# Fitting a minibinder to a DnaB-like helicase domain

This site poses a problem of mixed chemistry: a binder must cover leucine, isoleucine and valine side chains while accommodating the charged groups beside them, which are costly to take out of water. The target is a DnaB-like helicase N-terminal domain-containing protein from the Pseudomonas syringae group, and the binder has 72 residues and three helices. All structures and binding effects here are computed predictions, not experimental measurements.

Target sequence: MNISDMSPPHSVEAEQAVLGGLMLDNEAWDLIADRVHADVFFKREHKLIFRSISVLAEASKPFGVVTVADSMPGIEEAGGLAYLSDIARN

Starting binder: STIKLFAGIAYLLYREYKRNKMSDEEFKELIKDFAKDMKEYFKRKYGEDGDDISEEKLLKFLNSLIYFFESR

Each trial makes one swap in the working design, the best binder so far. Residues belong to the binder unless marked as the target's.

## The central helices and their flanks

Q: Leu30, in helix 2, rests against target Arg35. Does Leu30Phe damage the interface?

A: Yes, binding likely suffers, so leucine stays. The ring still meets target Arg35, while Arg15 and Lys18 gain contact with target Pro8. The extra bulk may shift how the binder sits.

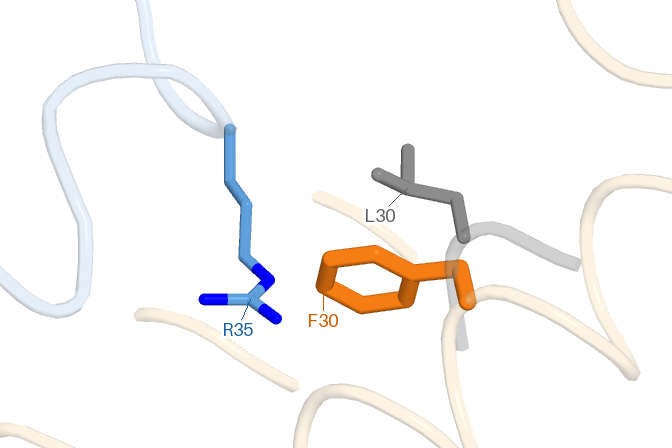
Leu30Phe beside target Arg35, with the old side chain gray, the new one orange and the target's residues blue. Dashes in these pictures mark polar contacts in a single prediction; a bond that most other predictions lack is treated as absent in the text.

Q: Phe61, in helix 3, touches target Met6. Does Phe61Ala compromise binding?

A: No, it is predicted to match the working design. Alanine has no lasting target contact, suggesting that the ring contributes little. As with every tie, the swap is not carried forward.

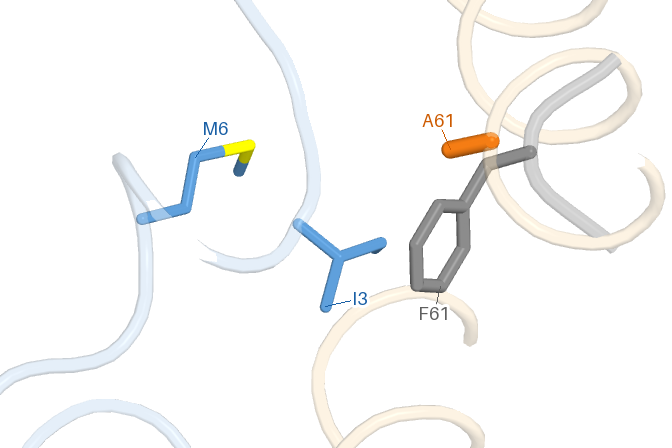
Phe61Ala with target Ile3 and Met6.

Q: Asp37, in helix 2, lies against target Arg35 and forms a salt bridge with it. Does Asp37Phe make a better binder?

A: No, a far worse one is predicted, and aspartate stays. The ring touches the arginine, but the salt bridge is gone and Phe34 loses its contact there too. Covering this charge without pairing it is probably costly.

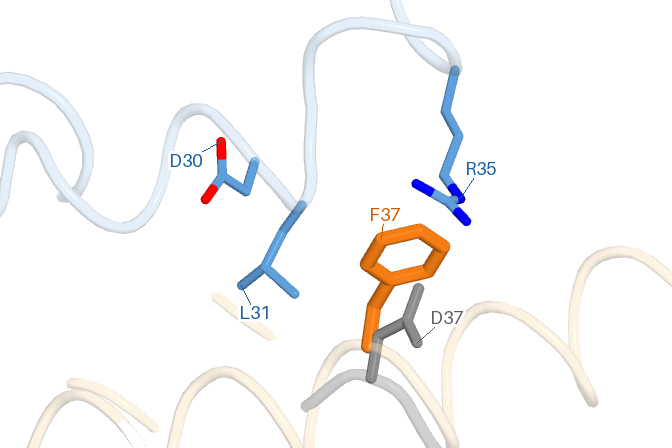
Asp37Phe with target Asp30, Leu31 and Arg35.

Q: Ile9, in helix 1, sits against target Ile32. What does Ile9Phe do to binding?

A: Nothing notable; predicted binding holds steady. The ring reaches target Ile32, Arg35 and Val36, and Leu5 and Asp37 gain contacts, but Leu13 leaves target Arg35. The gains and losses may cancel.

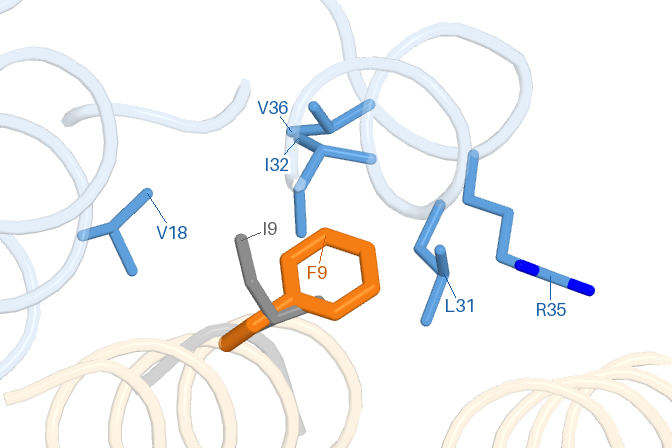
Ile9Phe among target Val18, Leu31, Ile32, Arg35 and Val36.

Q: Asp33, in helix 2, hydrogen-bonds through its backbone to target Arg35. Suppose Asp33Thr were introduced: what would happen to binding?

A: Probably little change at all. Threonine also hydrogen-bonds to that arginine, so a negative charge seems unnecessary here.

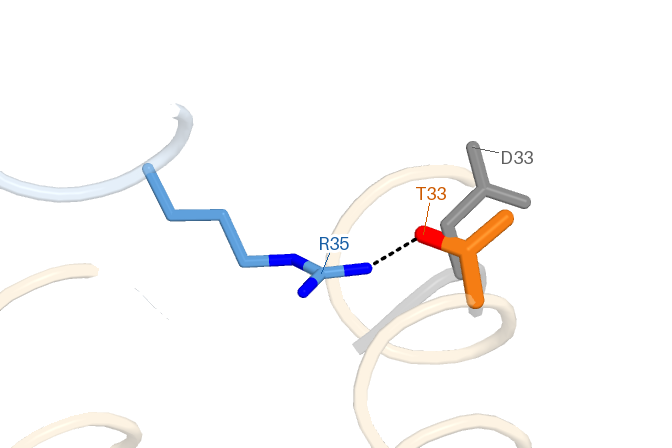
Asp33Thr beside target Arg35.

Q: Back at Ile9, the neighbor of target Ile32, does Ile9Tyr harm the interface?

A: Yes, binding likely suffers greatly, so isoleucine stays. Tyrosine reaches the same three residues as phenylalanine, and Leu13 again leaves target Arg35. This time, Leu5 also loses target Val18 and Phe34 loses target Arg35. Since phenylalanine is tolerated, the likely cause is the added hydroxyl, which needs both room and a polar partner.

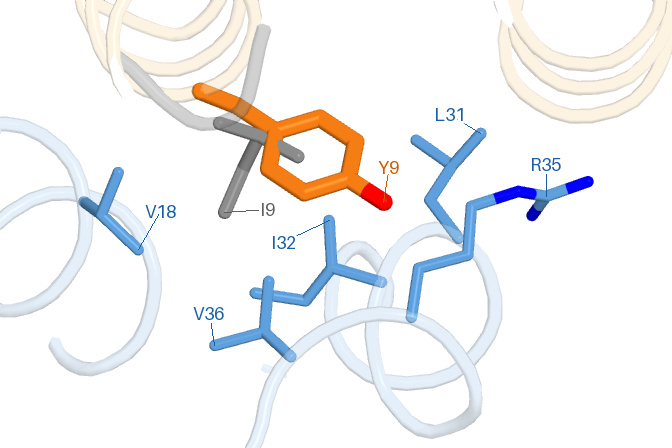
Ile9Tyr among target Val18, Leu31, Ile32, Arg35 and Val36.

## Helix 1 and the supporting scaffold

Q: Leu58, in helix 3, has no regular contact with the target. Does Leu58Phe compromise binding?

A: Yes, it is predicted to, and the swap is dropped. Phenylalanine makes no stable contact either, so the interface offers no explanation. The ring might disturb the binder's own packing.

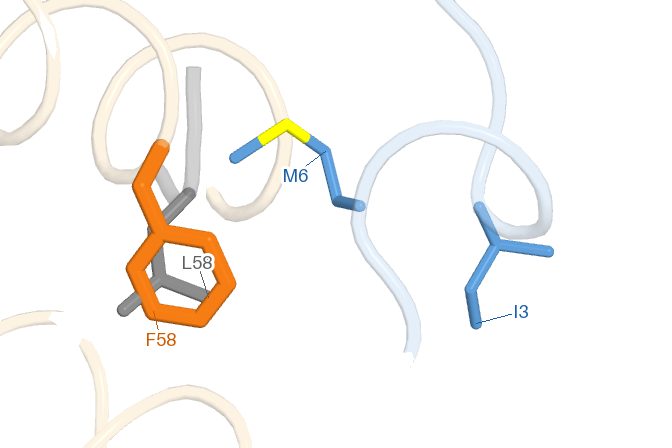
Leu58Phe with target Ile3 and Met6.

Q: Tyr11, in helix 1, spreads over target Pro8, Pro9, Ser11 and Ala14. Does Tyr11Val improve the binder?

A: No, predicted binding is about the same. Of those partners valine keeps only Ala14, while Lys4 gains a hydrogen bond to target Asn90. Either the ring's broad contact adds little or the new bond compensates.

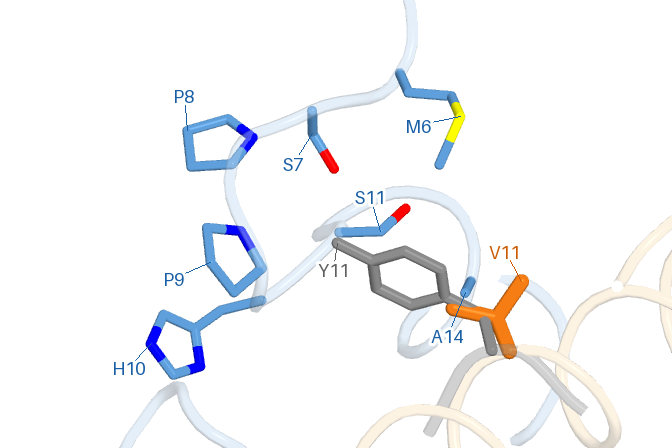
Tyr11Val with target Pro8, Pro9, Ser11 and Ala14.

Q: Ser54 lies in a loop and does not engage the target. What does Ser54Trp do to binding?

A: Binding is expected to hold steady. Tryptophan finds no target partner, which may explain the tie. Elsewhere, Lys4 meets target Ala17 and Asp37 meets target Leu31, while Leu13 loses target Arg35.

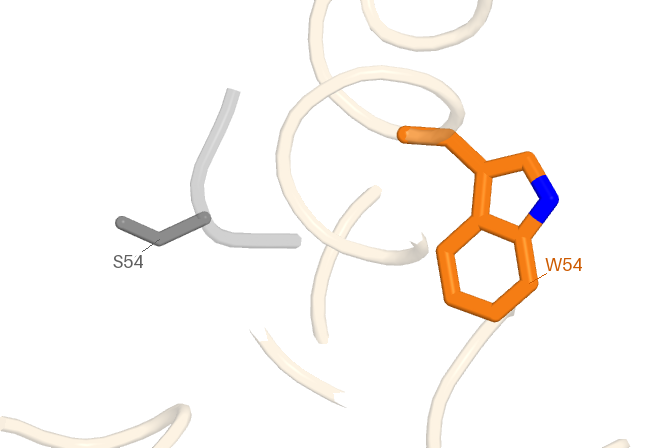
Ser54Trp, with the old binder overlaid on the new pose and no target residue near enough to draw.

Q: Leu5, in helix 1, nestles against target Val18 and Gly21. Is Leu5Asn expected to keep, gain or lose binding?

A: It is likely to lose a great deal, so leucine stays. The variant cannot be placed reliably on the target, leaving its contacts unknown. A polar amide is probably a poor substitute for leucine on this nonpolar patch.

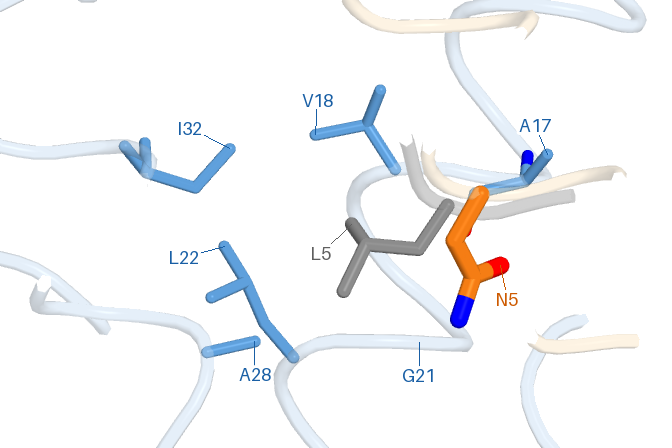
Leu5Asn with target Ala17, Val18, Gly21, Leu22, Ala28 and Ile32.

## Along helix 2

Q: Lys45 only grazes target Asp25. Suppose Lys45Tyr were introduced: how would binding respond?

A: It would probably weaken, so lysine stays. Tyrosine leans on target Glu27 and hydrogen-bonds to it, but that may not repay the loss of a positive charge beside acidic residues.

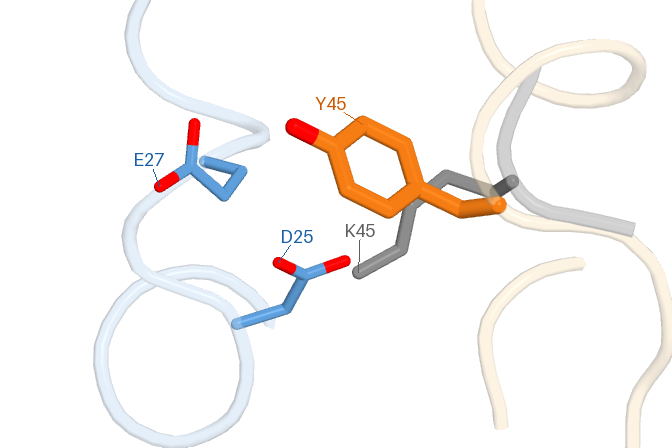
Lys45Tyr with target Asp25 and Glu27.

Q: Asp33 makes its backbone hydrogen bond to target Arg35. Does Asp33Trp damage the interface?

A: Yes, binding likely suffers, and the swap is dropped. Tryptophan scarcely reaches the arginine, and Phe34 loses contact with it. Because threonine is tolerated, bulk and the missing hydrogen bond are likelier causes than the lost charge.

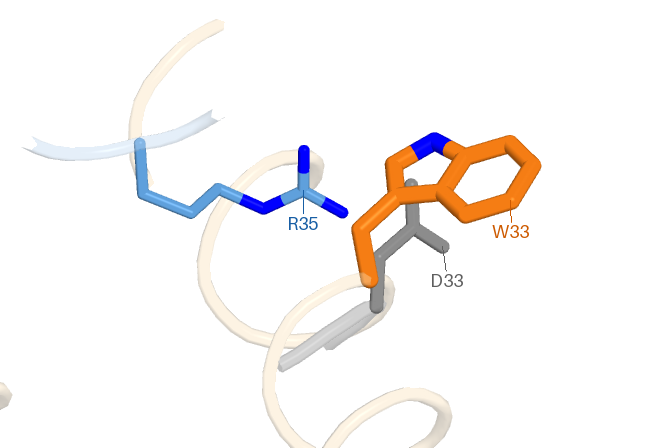
Asp33Trp beside target Arg35.

Q: Arg44 just brushes target Glu27. Does Arg44Glu compromise binding relative to the working design?

A: No, the two are predicted to be about level. Glutamate makes no persistent target contact, and the original one is perhaps too loose for charge reversal to matter.

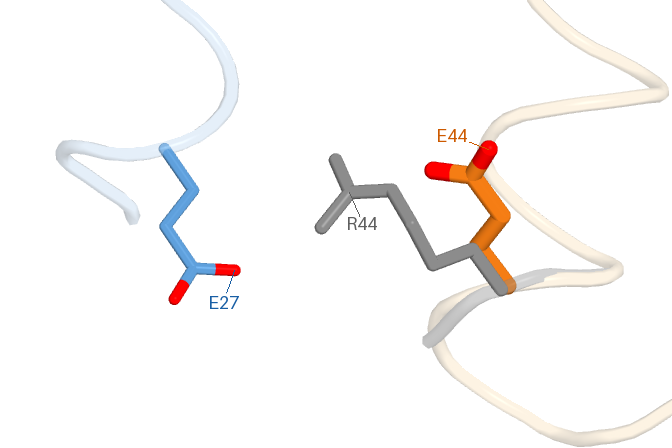
Arg44Glu beside target Glu27.

Q: Phe34 presses against target Arg35. Does Phe34Leu make a better binder?

A: Yes, it is predicted to, and this becomes the working design. Leucine keeps the arginine contact, while Leu5 loses target Gly21. The contacts do not explain the gain, though a smaller nonpolar side chain may fit more comfortably.

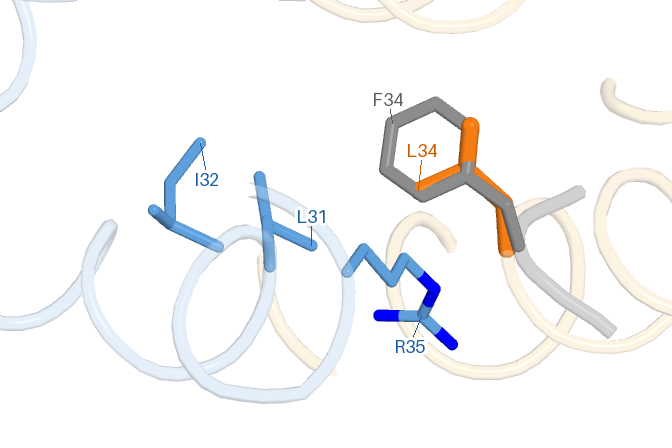
Phe34Leu with target Leu31, Ile32 and Arg35.

## The far ends of helices 1 and 3

Q: Tyr67, in helix 3, has no settled partner on the target. What does Tyr67Glu do to binding?

A: Nothing notable is predicted. Glutamate also lacks a partner, which probably explains why such different chemistry is tolerated.

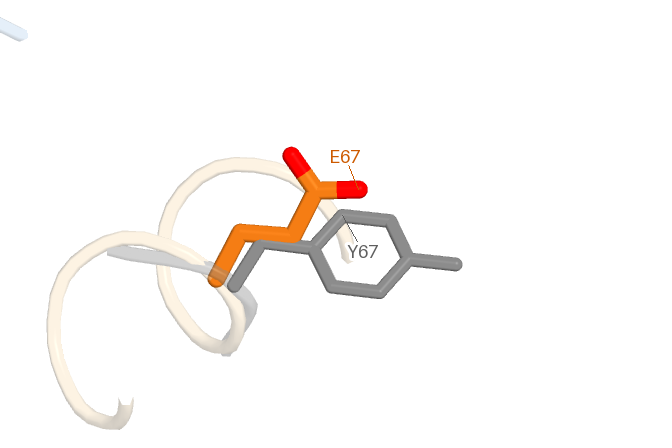
Tyr67Glu, with no target residue near enough to draw.

Q: Asn20, in helix 1, makes no sustained target contact. Should Asn20Arg keep, gain or lose binding?

A: It is likely to gain, and the swap joins Phe34Leu in the working design. Arg20 does not engage the target either, and Arg15 loses its hydrogen bond to target Ser11 and its salt bridge with target Glu15. These contacts leave the gain unexplained. Arginine's greater preference for helices, or longer-range electrostatics, may contribute.

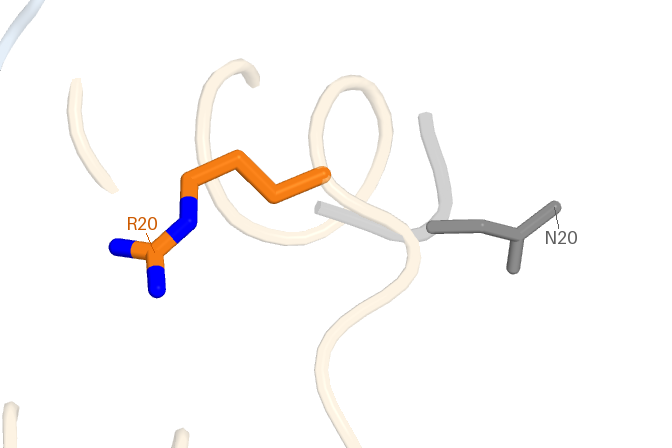
Asn20Arg, with the old binder overlaid on the new pose and no target residue near enough to draw.

Q: Arg72, at the chain's end, has no consistent target contact. If Arg72Leu were introduced, what would happen to binding?

A: Probably very little. Leucine gains no hold on the target, so this position seems to matter little to the interface.

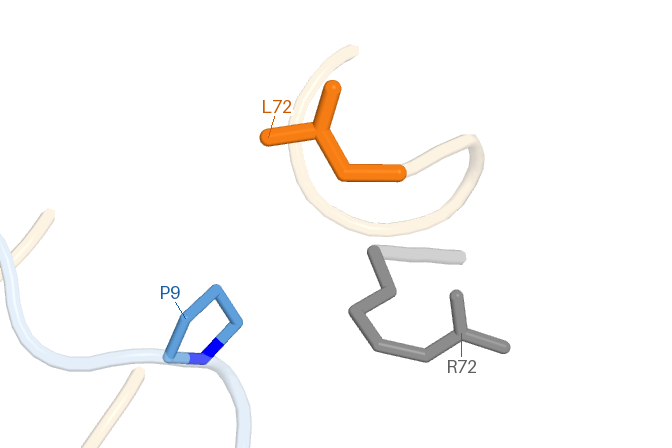
Arg72Leu with target Pro9.

Q: Glu16, in helix 1, rests on target Val40. Does Glu16Gly harm the interface?

A: Yes, binding likely suffers, so glutamate stays. Glycine loses that contact and Met38 leaves target Leu31, although Arg15 regains its bonds to target Ser11 and Glu15. Removing the side chain probably costs packing and may loosen the helix.

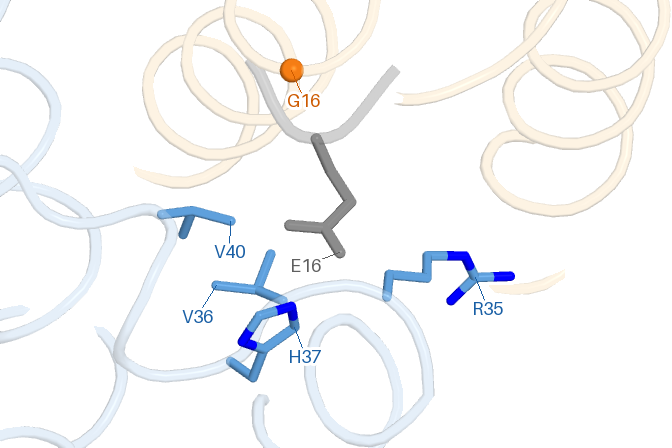
Glu16Gly with target Arg35, Val36, His37 and Val40.

## The whole interface

The best design carries Asn20Arg/Phe34Leu. It is predicted to bind far better than the starting binder, and its interface is modelled with confidence.

Final binder: STIKLFAGIAYLLYREYKRRKMSDEEFKELIKDLAKDMKEYFKRKYGEDGDDISEEKLLKFLNSLIYFFESR

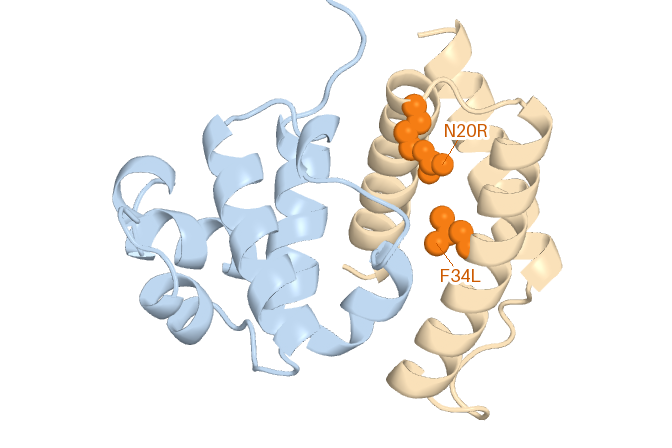
The final complex, with the target pale blue, the binder pale orange and the Asn20Arg/Phe34Leu side chains as orange spheres.

The predictions favor a nonpolar face on helix 1, with Leu5, Phe6, Ile9 and Leu12 covering target Val18, Leu31, Ile32, Val40 and Phe41. Position 9 accepts isoleucine or phenylalanine, and position 16 seems to need a side chain that reaches target Val40. Outside the contact surface, arginine is favored over asparagine at 20.

Around target Arg35, they favor an acidic partner at 37 and leucine over phenylalanine at 30 and 34. At the target's acidic edge (Asp25, Glu27 and Asp30), the final model has a hydrogen bond from Tyr41 and salt bridges from Arg44 and Lys45, though of these only Lys45 has a trial supporting its importance.

They disfavor polar groups on the nonpolar patch (asparagine at 5, tyrosine at 9), glycine at 16, and the aromatic replacements tried at 30, 33, 37, 45 and 58. Added contacts alone are a poor guide: the predictions favor nonpolar side chains that fit the patch, with a charge partner kept beside the target's arginine.